# Minibinder against Nanosynbacter nucleoside 2-deoxyribosyltransferase

The chemical problem here is a mostly greasy helical surface with a polar rim. Leucine, methionine, phenylalanine, alanine and glycine make up much of the site, while arginine, glutamate, glutamine and serine offer charge and hydrogen bonds around them. A binder has to fill the greasy part without crowding it and still satisfy the polar groups. The target is nucleoside 2-deoxyribosyltransferase from Nanosynbacter, possibly a single domain of it, and the binder is an 81-residue minibinder. All structures are models, and each effect on binding given here comes from a computed interface score, not an experiment.

Target sequence: MARRNFEPPRAVLCGSYTRDRDGLFRIYDELVVTGCQVLSPRRMQFDNAAFVRDIAEQGISPQAIEACHLSAIRQADFVMLHAPDGYVGLSAAMEIGFATAQKCPVFSCTAPQDIVLRGLVKVVPSVYDVLCVVGLR

Starting binder sequence: QMQLSDTTMAYLFGFALYKLEEDGYDEELDEFLDIFFDNEDDDDQDEMMEAFAEFVELFDDDGDDDFDAEEFLDALRKAAS

Backbone model:
């Protein structure tokens, strides 16, 4: 294979930490084990106690956290959305819009309930199927 | 006139944020992010969503799919005033 040492796909994961945290973490873990570099969130954000301690120690506001997440989207090859039962929260919807404007594709294993978002998000069976699309540069 | 869900309006708001940043409207971007995440004043979020809904109606009525940052900012300023 002439392209064995290609750069890992850069991903940003969007979704609610409160609605279905376990499901969101499973998608995060699948991204990592399949070889993606997850630009945001950081792994410690799934450990709520460690995350709260880290942001308090650095004096970081919720707005600054979101700004960093959006900045990560600017650098991403794709966005992975977790939409449990089709639910997409307001912050995730905003992040999808930001990604769409930069022509960054958005994938999900679940179709959003919202009819407009359903037409904008590419529904795939698994994270692995995303890699087939992104890996074919 | 179109009835849009809060989720669809949030999507369009994020689309506009990217275009504002791309066009160099950094101060307006910071202001709108602060209003969007201000959980102590839910009225500001409602006003922002109303302003964005008016922008979407203006965009849809014009029939022009190209984003215009000045028109978007004007619509938001009018809705906020």
């Amino acid at each position: 294979m002439a392209r064995r040492n290609f750069e890992p796909p850069r991903a940003v994961l969007c979704g609610s930490y409160t609605r279905d945290r376990d499901g969101l973490f499973r998608i995060y873990d699948e991204l990592v084990v399949t070889g993606c570099q997850v630009l945001s969130p950081r792994r410690m954000q799934f450990d709520n106690a460690a995350f709260v301690r880290d942001i308090a120690e650095q004096g970081i506001s919720p707005q600054a956290i979101e700004a960093c997440h959006l900045s990560a989207i600017r650098q991403a090859d794709f966005v992975m959305l977790h939409a449990p039962d089709g639910y997409v929260g307001l912050s995730a919807a905003m992040e999808i819009g930001f990604a769409t404007a930069q022509k960054c594709p958005v994938f999900s294993c679940t179709a959003p309930q919202d009819i407009v978002l359903r037409g904008l998000v590419k529904v795939v069976p698994s994270v692995y199927d995303v890699l087939c699309v992104v890996g074919l540069r | 006139q179109m009835q849009l869900s809060d989720t669809t309006m949030a999507y369009l708001f994020g689309f506009a944020l990217y275009k504002l940043e791309e066009d160099g409207y950094d101060e307006e971007l910071d202001e709108f992010l602060d209003i969007f995440f201000d959980n102590e004043d839910d009225d500001d979020q409602d006003e922002m969503m109303e302003a964005f809904a008016e922008f979407v109606e203006l965009f849809d009525d014009d029939g022009d799919d190209d984003f215009d940052a000045e028109e978007f900012l004007d619509a938001l300023r009018k809705a906020a005033s």

Helix 1 of the binder supplies most of the contacts. Y11, F15, L17 and Y18 lie against target residues such as M94, G97, F98 and A101, and E21 forms a salt bridge with target R74. Helix 2 adds L33, F36 and F37 around target Q63, E66, L90 and M94. The starting design is the first current lead.

## 1. Y18E/F37W

Binder Y18, on helix 1, packs against target F98, A101 and Q102. F37, on helix 2, packs against Q63, E66 and M94. The variant replaces the first with an acid and the second with a larger aromatic.

Compared with the current lead, Y18E/F37W shows a predicted loss of affinity for the target, so the lead is unchanged. E18 keeps its neighbors and gains a hydrogen bond to Q102, while W37 loses M94. A likely reason is that a charged group suits F98 and A101 less well than an aromatic ring does.

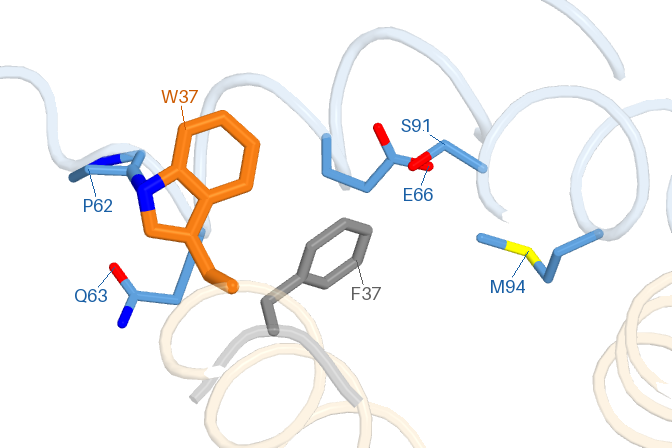
F37W in the binder, with the old side chain in gray, the new one in orange and target residues P62, Q63, E66, S91 and M94 in blue. Only one of the repeated predictions is pictured each time, with dashes for its possible hydrogen bonds; the text follows the consensus of the predictions, so the two can differ.

## 2. G14A/F15M

Both mutations are in helix 1. G14 only lightly touches target M94, G97 and F98; F15 packs against G97 and A101.

Predicted binding change for G14A/F15M: a large decrease. The current lead stays. Neither new side chain has a placement that can be trusted, so the contacts don't show which mutation matters. Added bulk at G14 may be part of the problem.

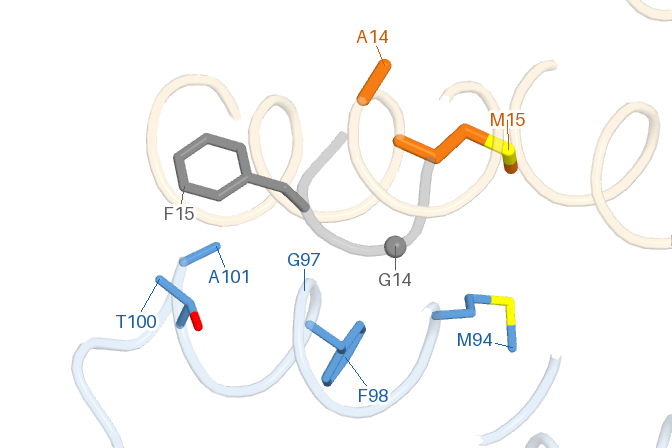
G14A/F15M laid onto the earlier design's pose, with target residues M94, G97, F98, T100 and A101.

## 3. T7A/A53E

T7, early in helix 1, packs against target D114 and L117. A53, on helix 3, has no lasting contact with the target.

The predicted interface after T7A/A53E is about as stable as before, and the current lead is kept. A7 makes only slight contact with L90, A93 and L117, and E53 still has no steady partner on the target. The small T7 side chain probably contributes little.

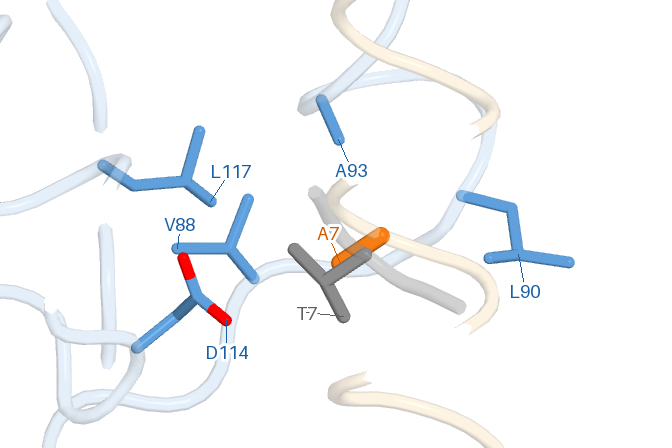
T7A in the binder, with target residues V88, L90, A93, D114 and L117.

## 4. D6W/Y11Q

D6 grazes target L90 at the start of helix 1. Y11 sits deeper in the interface, against I96, G97, T100, L117 and L120.

Should D6W/Y11Q be adopted, the target is expected to be held more weakly; the current lead remains. The model is unsure where W6 and Q11 sit. Glutamine lacks the aromatic ring that Y11 offers to this largely nonpolar patch, which may explain some of the loss.

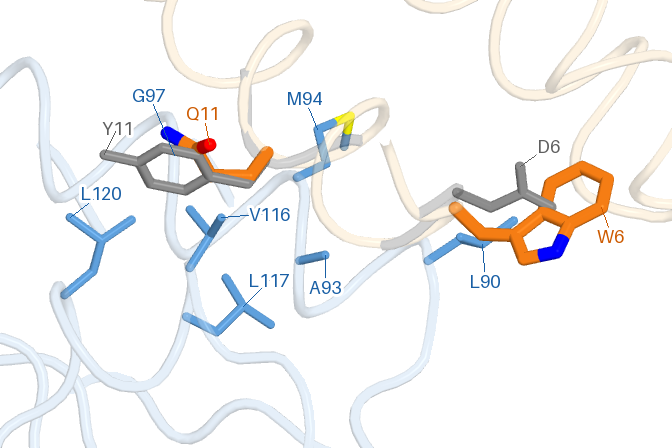
D6W/Y11Q in the binder, with target residues L90, A93, M94, G97, V116, L117 and L120.

## 5. A10D/F15S

A10 packs against target L90, and F15 against G97 and A101. This variant puts an acid at the first position and a small polar residue at the second.

Predicted outcome for A10D/F15S: a much looser binder than the current lead, which therefore stands. Neither D10 nor S15 can be placed with confidence. The likely reason is that both mutations bring polarity to a nonpolar part of the site.

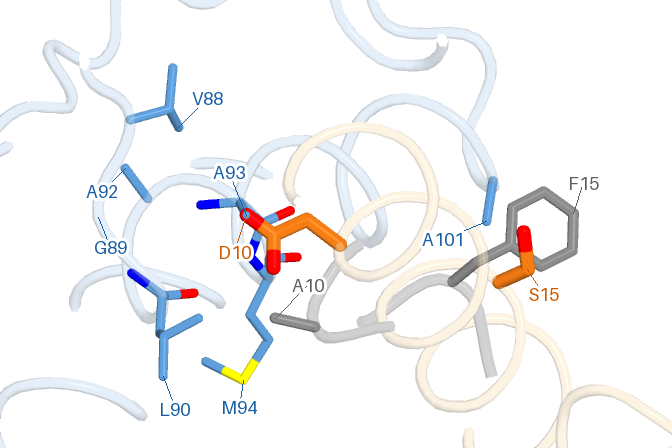
A10D/F15S laid onto the earlier design's pose, with target residues V88, G89, L90, A92, A93, M94 and A101.

## 6. L33A/F37V

Both mutations trim helix 2. L33 packs against target M94, and F37 against Q63, E66 and M94.

Against the current lead, L33A/F37V shows essentially no predicted change in affinity, and it is not carried forward. Yet A33 and V37 have no steady contact with the target, and the unchanged F36 loses M94. The lost contacts don't explain why the prediction holds level.

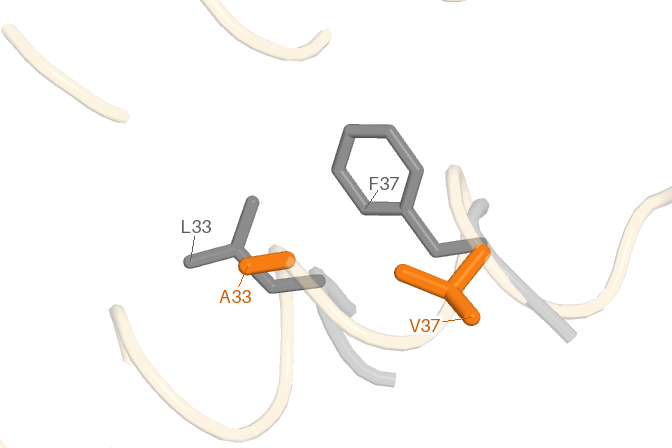
L33A/F37V, with the old binder laid onto the new pose and no target residue close enough to be drawn.

## 7. Y18M/L33Y

Y18 packs against target F98, A101 and Q102, while L33 packs against M94. One mutation removes an aromatic ring and the other adds one.

Predicted binding change for Y18M/L33Y: a decrease. The current lead is retained. The positions of M18 and Y33 are both uncertain. Losing the aromatic ring at position 18 may matter, but L33Y could equally be responsible.

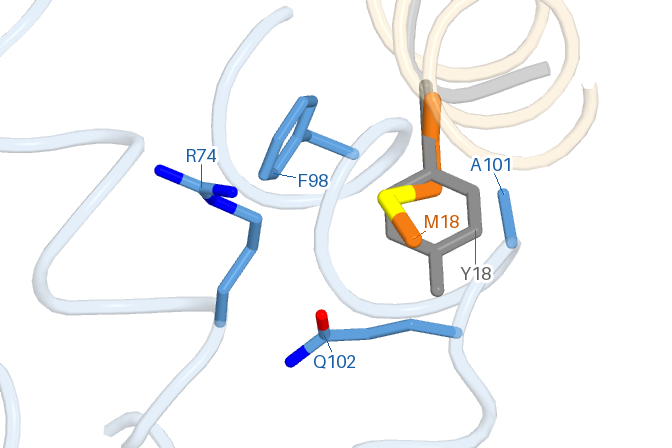
Y18M in the binder, with target residues R74, F98, A101 and Q102.

## 8. Y11F/K19E

Y11 packs against target I96, G97, T100, L117 and L120, and Y11F removes only its hydroxyl. K19 brushes A101, and K19E reverses its charge.

The predicted interface after Y11F/K19E is less stable than before, so the current lead stays in place. F11 keeps all of the tyrosine's neighbors, and E19 still brushes A101. Elsewhere, E21 no longer packs against R74, nor F36 against M94. The direct contacts of the mutated residues don't account for the loss.

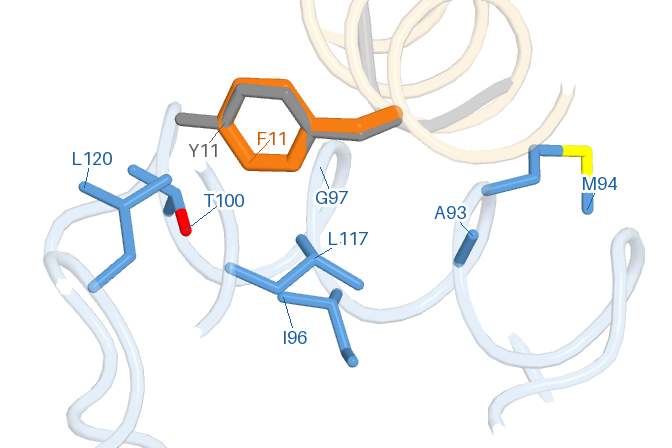
Y11F in the binder, with target residues A93, M94, I96, G97, T100, L117 and L120.

## 9. F15V/L29F

F15 packs against target G97 and A101. L29, on helix 2, has no steady contact with the target. The variant shrinks the first side chain and puts an aromatic ring at the second position.

Should F15V/L29F be adopted, the target is expected to be held much more tightly. It becomes the current lead. V15 still packs against G97 and A101, F29 now reaches L70, and F36 gains S91. In exchange, S5 loses its hydrogen bond to D114, and Y11 loses L117. A compact nonpolar residue probably suits G97 and A101, while F29 adds greasy contact; their shares can't be separated.

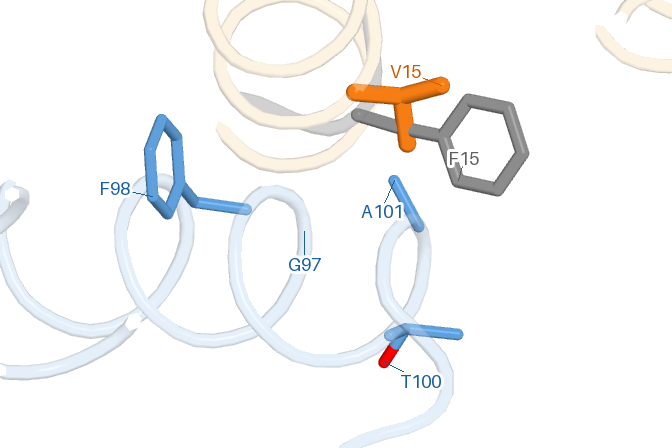
F15V in the binder, with target residues G97, F98, T100 and A101.

## 10. Y11A/E21I

In the new lead, Y11 packs against target G97 and L120. E21 packs against R74 and forms a salt bridge with it.

Predicted outcome for Y11A/E21I: a binder on par with the current lead, which is kept. A11 makes only light contact with A93, M94, G97 and L117. I21 gives up the salt bridge but packs against both R74 and F98, and A10 gains A93. Nonpolar contact from I21 may offset the loss of the tyrosine.

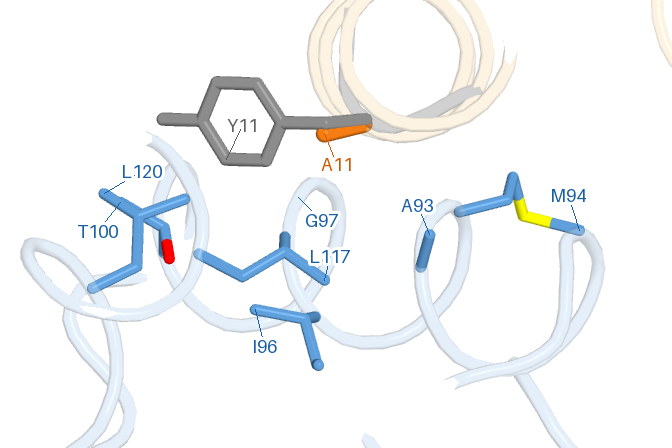
Y11A in the binder, with target residues A93, M94, I96, G97, T100, L117 and L120.

## 11. T7Y/G14Q

T7 packs against target D114 and L117, and G14 lightly touches M94, G97 and F98. Both mutations add considerable bulk to helix 1.

Compared with the current lead, T7Y/G14Q shows a large predicted loss of affinity, and the lead is unchanged. No reliable position emerges for Y7 or Q14. Crowding is the likely cause, though the variant can't say at which position.

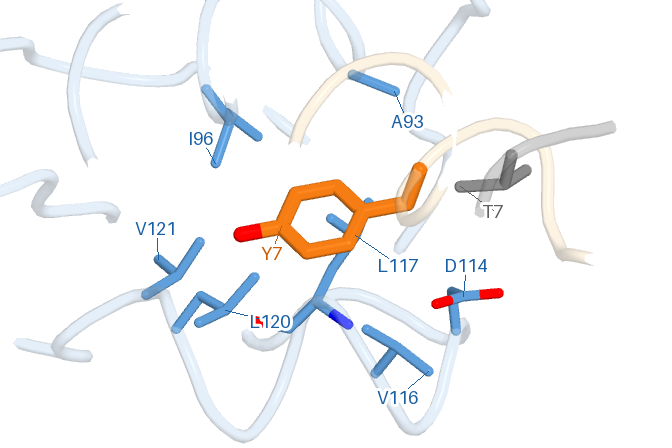
T7Y laid onto the earlier design's pose, with target residues A93, I96, D114, V116, L117, L120 and V121.

## 12. E21I/F37L

E21 holds target R74 through packing and a salt bridge. F37 packs against P62, Q63 and E66. The variant replaces an acid with a nonpolar residue and an aromatic with a smaller aliphatic.

Predicted binding change for E21I/F37L: an increase. This variant is the new current lead, keeping V15 and F29. I21 packs against R74 and F98, and L37 against Q63 and E66. Q63 also gains hydrogen bonds from the D30 backbone and from D34, and S91 gains one from E40, while F36 loses L90. Better nonpolar contact with F98 may help, but the two mutations aren't separated.

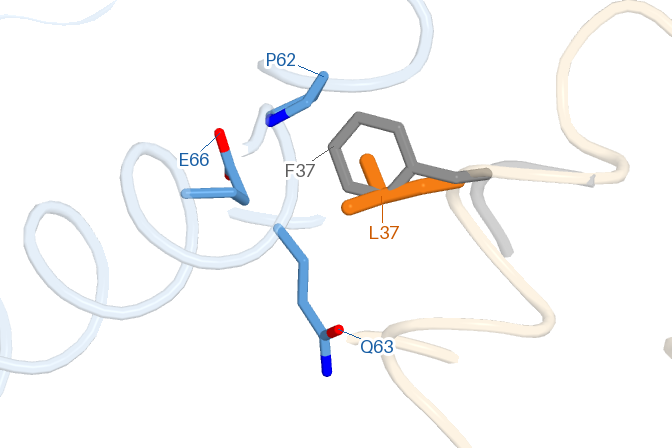
F37L in the binder, with target residues P62, Q63 and E66.

## 13. A10F/Y18T

A10 now packs against target L90, A93 and M94, and Y18 against F98, A101 and Q102. A10F adds a large ring, and Y18T removes one.

The predicted interface after A10F/Y18T is far less stable than before, and the current lead is retained. F10 and T18 both lack a dependable placement. Too much bulk at position 10 and too little aromatic surface at position 18 are both plausible reasons.

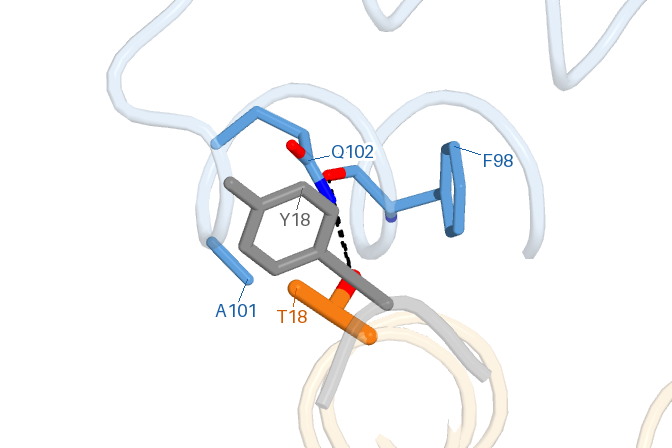
Y18T in the binder, with target residues F98, A101 and Q102.

## 14. Y11A/L17N

Y11 packs against target I96, G97, T100 and L120. L17 packs against M94 and F98.

Should Y11A/L17N be adopted, the target is expected to be held more weakly, so the current lead stays. A11 only skims A93, M94 and G97, and N17 keeps F98 but loses M94. F36 regains L90, and E40 now bonds to the S91 backbone, but D34 loses its hydrogen bond to Q63. Less nonpolar contact from helix 1 is the likely reason.

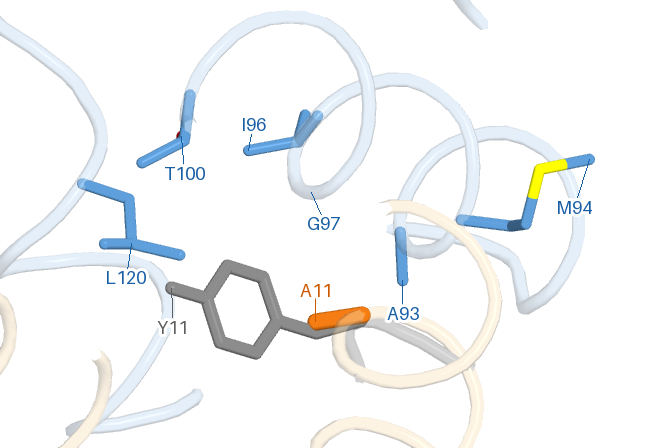
Y11A in the binder, with target residues A93, M94, I96, G97, T100 and L120.

## 15. L17F/L33H

L17 packs against target M94 and F98. L33 packs against Q63 and A67.

Predicted outcome for L17F/L33H: a looser binder than the current lead, which remains in place. F17 keeps M94 and F98, while H33 exchanges A67 for E66. The D30 backbone loses its hydrogen bond to Q63, and F36 loses S91. The larger ring at position 17 may disturb the fit, though L33H could also contribute.

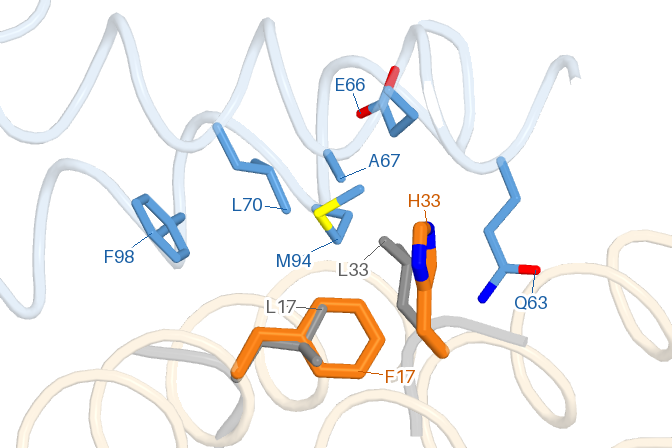
L17F/L33H in the binder, with target residues Q63, E66, A67, L70, M94 and F98.

## 16. L17Y/E22D

L17 again starts against target M94 and F98. E22 has no steady contact with the target, and E22D only shortens the acid.

Against the current lead, L17Y/E22D shows a large predicted loss of affinity and is not carried forward. Y17 keeps F98 but trades M94 for L70. Y11 gains L117, yet D6 loses L90, F29 loses L70 and the D30 backbone loses Q63. The bulkier, more polar tyrosine probably fits less well than leucine.

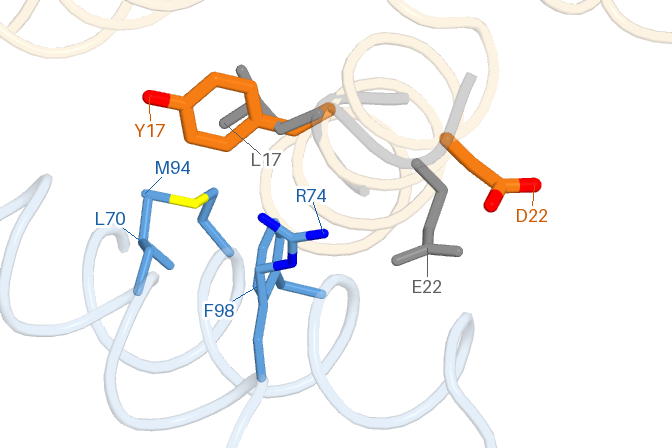
L17Y/E22D in the binder, with target residues L70, R74, M94 and F98.

## Final design

The best design overall is the E21I/F37L variant, which also carries F15V and L29F. It is predicted to bind far better than the starting design, with a confidently modelled interface.

Final binder sequence: QMQLSDTTMAYLFGVALYKLIEDGYDEEFDEFLDIFLDNEDDDDQDEMMEAFAEFVELFDDDGDDDFDAEEFLDALRKAAS

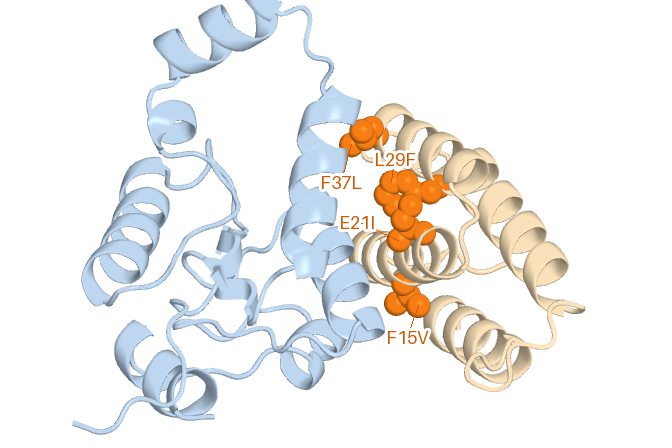
The whole final complex, with the target in pale blue, the binder in pale orange and the side chains that differ from the start as orange spheres.

## What this target wants from a binder

The predictions favor a helix 1 that is nonpolar but closely fitted. Small residues suit positions 10 and 14: every variant with a larger residue there is predicted to be far worse, although each carries a second mutation. At position 15, compact valine appears in a much better variant, whereas methionine and serine appear in much worse ones. Leucine is the safest choice at position 17, since asparagine, phenylalanine and tyrosine all accompany losses.

Aromatic side chains belong at positions 11 and 18, facing target G97 and F98 respectively. The case for Y18 is steadier; Y11A comes out level when paired with E21I. Position 7 seems to tolerate alanine, but tyrosine there accompanies a large loss.

On helix 2, F29 adds contact with target L70, and leucine at position 37 looks better than tryptophan. Leucine also remains sensible at position 33, where tyrosine and histidine accompany losses, though L33A/F37V holds level. Near target R74 and F98, isoleucine at position 21 can replace a salt bridge. Polar groups are best kept for the rim, where D30, D34 and E40 reach target Q63 and S91. The main things to avoid are charge or extra bulk against the greasy center, and because most mutations were paired, these remain leanings, not rules.